Mutating a nanobody against a GFA family protein

The surface covered by the nanobody lay across several β-strands and adjoining loops of the target, a GFA family protein from Roseobacteraceae. It mixed aromatic and aliphatic side chains with polar and charged ones. All structures and binding outcomes here were computed, and none was measured.

Target sequence: MADCVEVSLGTKCWTGKTLRFAGGCHCGAIRVELETSRRPEDQILGACQCSFCRKHNARAFSDPSARLSITTSQYDALHLYEFGLCTSKQVICNRCGVYVAMILIDDEEVLSVLNIDALNERARFTQEARPRVYDNESKAERIQRRRQQWIPTTLVGWLN

Starting nanobody: QVQLVESGGGLVQAGGSLRLSCAASGRLSSNIAMGWFRQAPGKERDIVAAIQPEVGLTYYADSVKGRFTISRDNAKNTVYLQMNSLKPEDTAVYYCNAKQYDSSSGRRYNSWGQGTQVTVSS

Residues are numbered sequentially along each chain, without an antibody numbering scheme. Each trial mutated the incumbent, the best nanobody so far, and was compared with it.

Trial 1 made V55I in CDR2, and the variant was predicted to bind much more weakly. Val55 had rested against the target's Ile105 and Leu155, whereas the isoleucine variant could not be placed reliably. Both side chains are hydrophobic and β-branched, so the extra methylene may have been too much for a snug site.

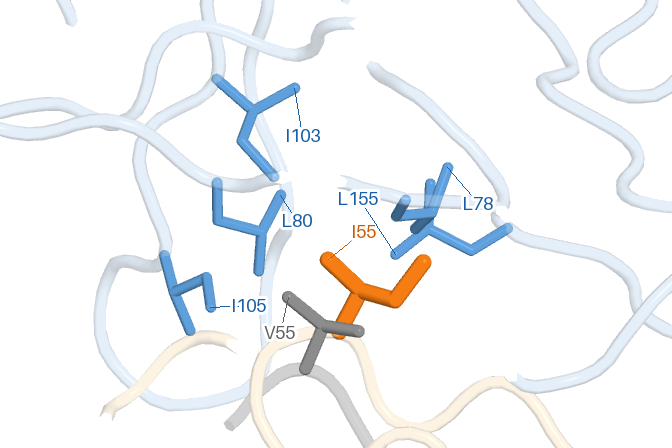
V55I overlaid on the incumbent's pose near Ile105 and Leu155, with the old side chain gray, the new one orange and target residues blue. These views use one predicted model apiece and draw its polar contacts as dashes; the text goes by what most predictions agree on, which may be fewer bonds.

Trial 2 combined V55G, Y59K, K99Y and Y101L, and predicted binding fell steeply. No dependable complex emerged. In CDR2, Tyr59 had lain against the target's Thr72, Gln74, Tyr75 and Gly157 through Leu159, a broad surface probably ill suited to lysine. In CDR3, Lys99 had formed a salt bridge with target Asp76, which tyrosine cannot replace. No one mutation could be blamed.

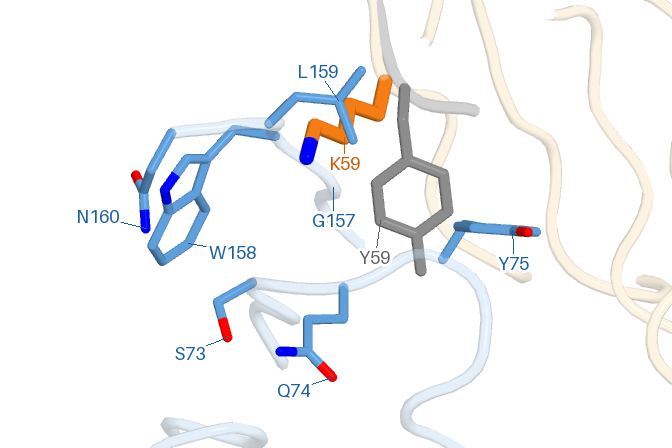
Y59K overlaid on the incumbent's pose near target Gln74, Tyr75 and Trp158.

Trial 3 introduced A50R, K99N, Y101Q and R108S, giving a nanobody expected to bind far more weakly. Its position on the target was uncertain. Arginine may have crowded target Tyr75, which CDR2's small Ala50 had touched. The other mutations replaced the CDR3 side chains that met the target's Asp76, His79 and Asn94.

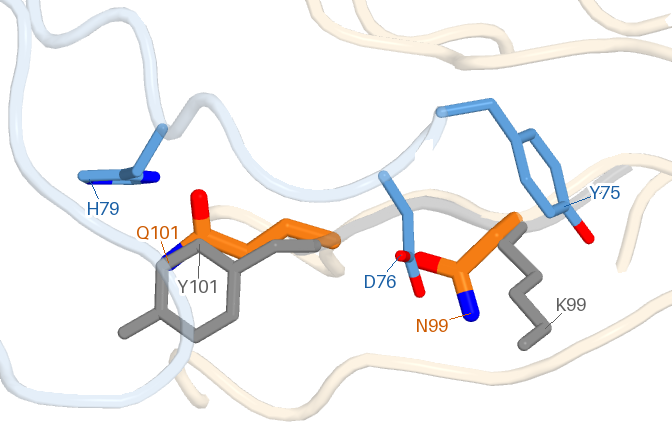
Y101Q and K99N overlaid on the incumbent's pose near target Tyr75, Asp76 and His79.

Trial 4 tested Y101Q alone, and it too was predicted to bind much more weakly. Tyr101 had packed against target His79, but glutamine yielded no trustworthy pose. A polar amide may be a poor substitute for the nonpolar surface that covered the histidine ring.

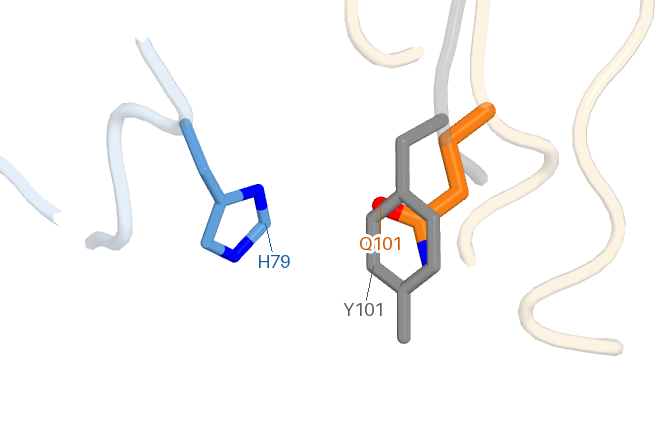
Y101Q overlaid on the incumbent's pose beside target His79.

In trial 5, Q52S, P53V, E54I and S104R greatly weakened predicted binding. The complex was no longer well defined. Of the replaced residues, only CDR2's Glu54 had made substantial contact, lying against target Leu80 and pairing with Lys89. Isoleucine would relieve repulsion from the target's nearby Glu82 but forfeit the salt bridge. Removing Pro53 might also have loosened the loop.

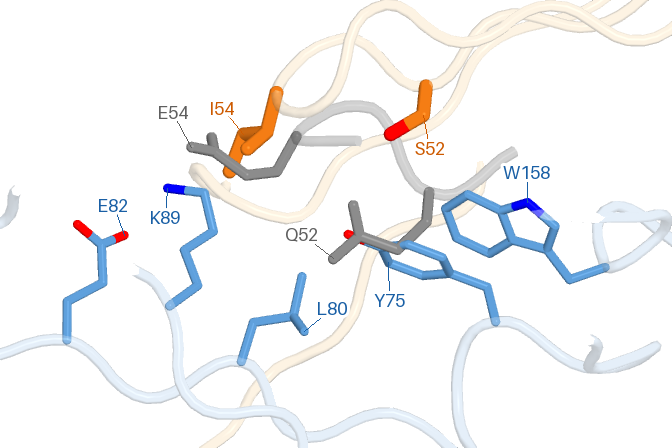
E54I and Q52S near target Leu80, Glu82 and Lys89.

Trial 6 joined P53V and E54I to Q52Y and N110D, and the modelled binding was far weaker. Again no convincing pose was found. Gln52 had only grazed the target's Tyr75 and Leu80, while CDR3's Asn110 had no lasting contact. A bulky ring at 52 could have compounded the loss of the salt bridge.

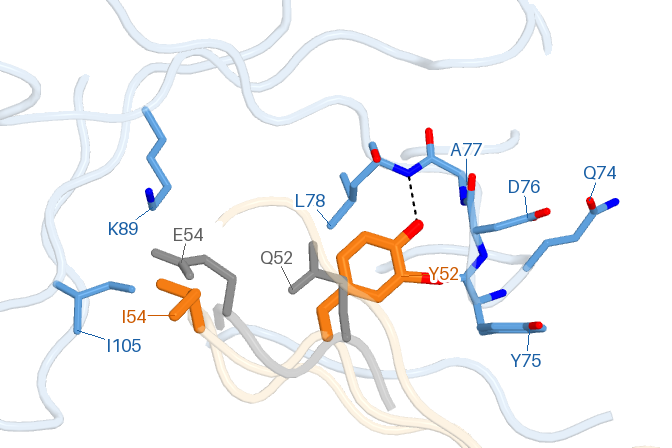
Q52Y and E54I near target Tyr75, Leu78 and Lys89.

Trial 7 brought together N31M, M34L, Y59L and R108T, with much weaker binding predicted. The variant lacked a reliable placement. CDR1's Asn31 had hydrogen-bonded to target His79 and the Leu80 backbone, bonds that methionine is unlikely to reproduce. Leucine at 59 stayed hydrophobic but lacked the broad, flat ring. These effects could not be separated from the other two mutations.

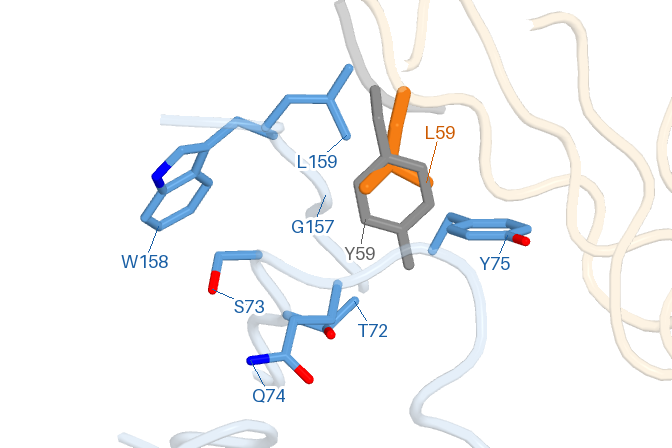
Y59L near target Thr72, Tyr75 and Trp158.

The mutation in trial 8, R108W, was predicted to make the nanobody bind more weakly. Arg108 had hydrogen-bonded to both the side chain and backbone of target Asn94, whereas tryptophan merely leaned on that residue. The binder's Tyr101 also lost contact with His79. This suggested that polar bonds served this edge of the interface better than bulk.

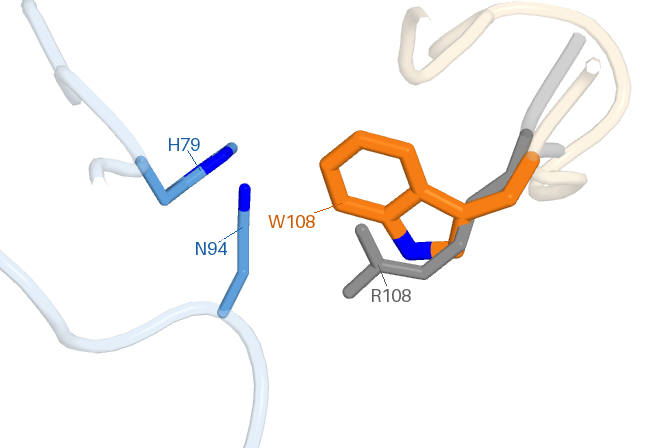
R108W near target His79 and Asn94.

Trial 9 made Q52Y, E54I, S104G and N110D, and expected binding dropped sharply. The pose remained uncertain even with Pro53 intact. E54I was common to trials 5, 6 and 9, which pointed toward the lost pairing with target Lys89, although that mutation was never tested alone.

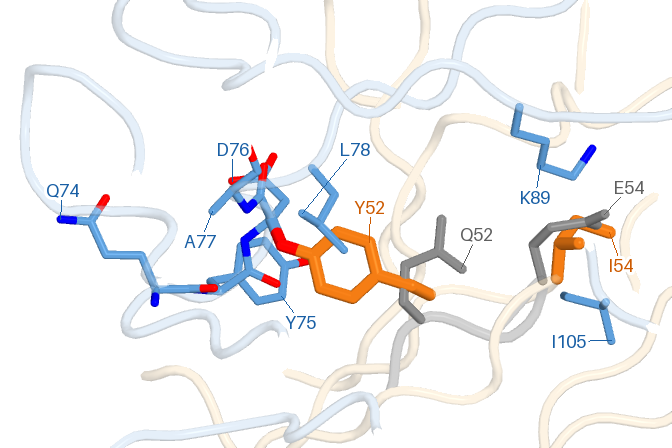
Q52Y and E54I near target Tyr75, Leu78 and Lys89.

Trial 10 made L57I in CDR2, and the variant was predicted to bind more tightly. Leucine had touched the target's Thr72, Leu155, Val156 and Gly157, while isoleucine retained only Leu155. These contacts did not explain the gain. The variant became the incumbent.

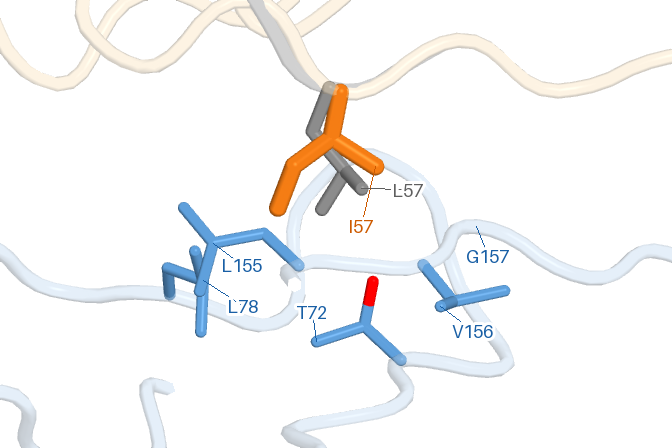
L57I near target Thr72, Leu155, Val156 and Gly157.

Trial 11 combined the reversion I57L with Y59F, S104A and N110D, and predicted binding tightened. Leu57 reached target Val156 as well as Leu155. Phe59 gave up the hydrogen bond to Thr72 but kept all of tyrosine's packing, suggesting that the ring mattered more than the hydroxyl. Ala104 and Asp110 made no persistent contact.

Elsewhere, the binder's Ile32 settled against Asp76 and Asn94, and Gln52 against Leu80, while Asn31 lost its packing on His79 and Leu80 and its bond to the Leu80 backbone. No single mutation could be credited, and all four passed into the new incumbent.

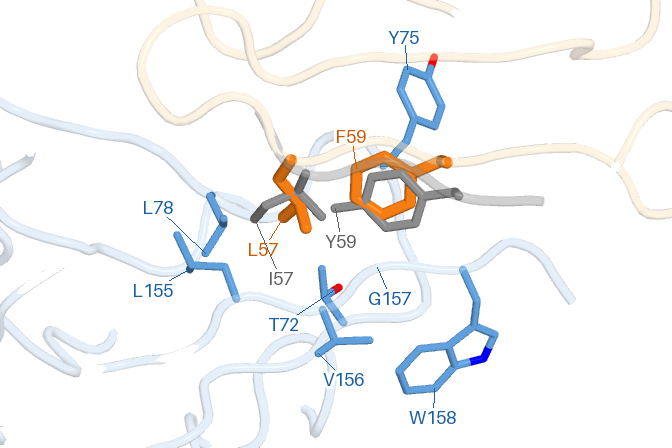
Y59F and I57L near target Thr72, Tyr75, Leu155 and Val156.

With S30M, I32L and V55A, trial 12 was expected to bind far more weakly. No credible complex was obtained. Alanine would leave less surface where Val55 had met the target's Leu80, Ile105 and Leu155. In CDR1, leucine might also have fitted less well where Ile32 had touched Asp76 and Asn94. Ser30 had made no stable contact.

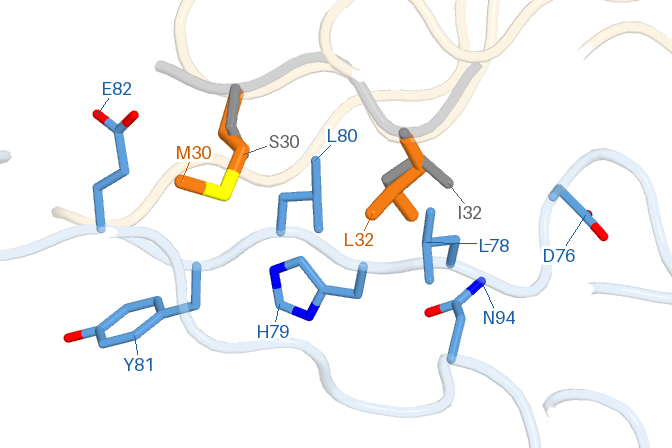
I32L and S30M near target Asp76, His79 and Asn94.

Trial 13 introduced Y101M, S103Q and S105T in CDR3, and tighter binding was predicted. Met101 preserved the packing on target His79, so a ring was apparently unnecessary there. Ser103 had scarcely reached target Tyr81, but the longer glutamine lay against it and hydrogen-bonded to the Glu82 backbone. Thr105, like the serine before it, made no steady contact. Gln103 offered a plausible but unisolated explanation, and the three mutations were carried forward together.

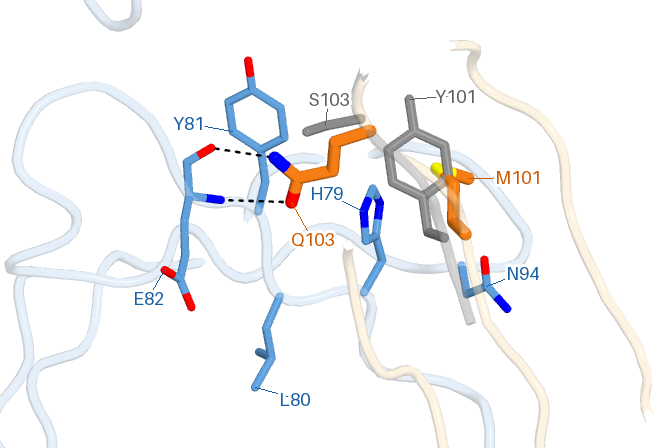
S103Q and Y101M near target His79, Tyr81 and Glu82.

Trial 14 made V55I, F59Y and M101Y, and the variant was predicted to bind much more weakly. It had no secure pose to compare with the incumbent's. Both tyrosines had been accommodated in earlier designs, so suspicion fell on Ile55, which may again have crowded the target's Ile105 and Leu155.

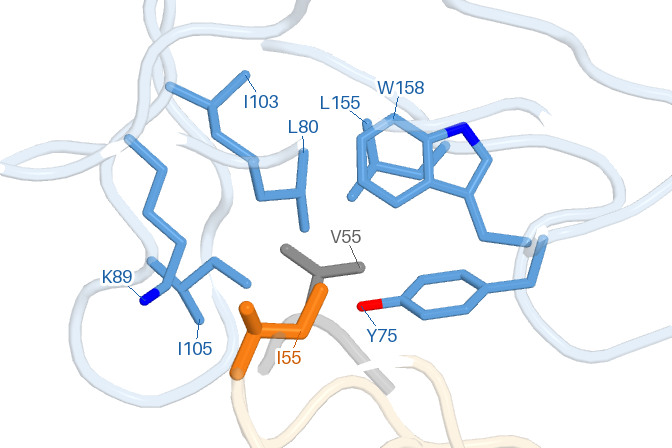
V55I near target Ile103, Ile105 and Leu155.

In trial 15, A50E alone greatly reduced predicted binding. Ala50 had sat against target Tyr75, and the glutamate variant could not be positioned with confidence. A longer, charged side chain probably lacked room or water beside that ring, an inference consistent with arginine in trial 3.

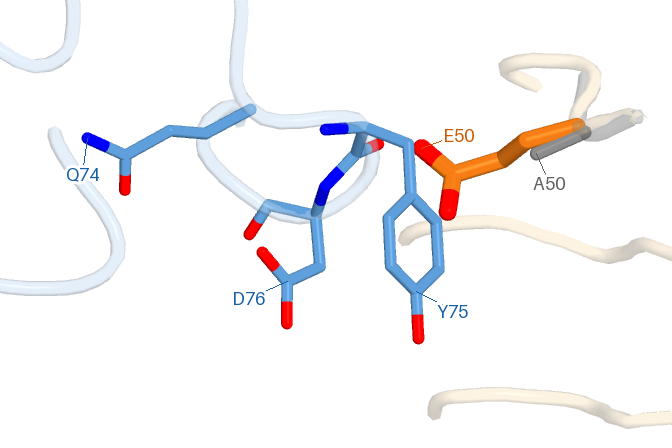
A50E overlaid on the incumbent's pose near target Gln74, Tyr75 and Asp76.

The best design was the incumbent from trial 13, carrying Y59F, Y101M, S103Q, S104A, S105T and N110D. It was predicted to bind much more tightly than the starting nanobody, with a confidently modelled interface.

Final nanobody: QVQLVESGGGLVQAGGSLRLSCAASGRLSSNIAMGWFRQAPGKERDIVAAIQPEVGLTFYADSVKGRFTISRDNAKNTVYLQMNSLKPEDTAVYYCNAKQMDQATGRRYDSWGQGTQVTVSS

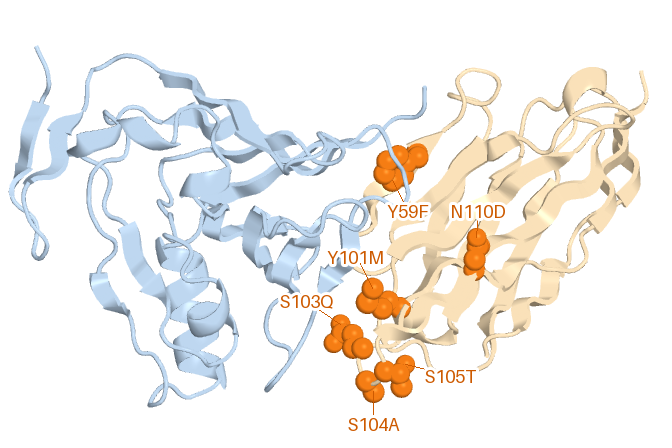
The whole final complex, with the target pale blue, the nanobody pale orange and side chains that differ from the start as orange spheres.

The predictions favored close, nonpolar packing around the target's Tyr75, supplied by the binder's Ala33, Phe37, Ile47, a small Ala50 and an aromatic residue at 59. The neighbouring patch at Ile105 and Leu155 suited valine at binder position 55 and either leucine or isoleucine at 57. Target His79 accepted methionine or tyrosine at 101.

Around this core, the favored design kept Glu54 paired with target Lys89, Ile32 and Lys99 against Asp76, Arg108 hydrogen-bonded to Asn94, and Gln103 reaching Tyr81 and the Glu82 backbone. The clearest mutations to avoid, each predicted to weaken binding by itself, were glutamate at 50, isoleucine at 55, glutamine at 101 and tryptophan at 108. Shrinking Val55 or replacing Glu54 with isoleucine was also disfavored, though only in combination with other mutations.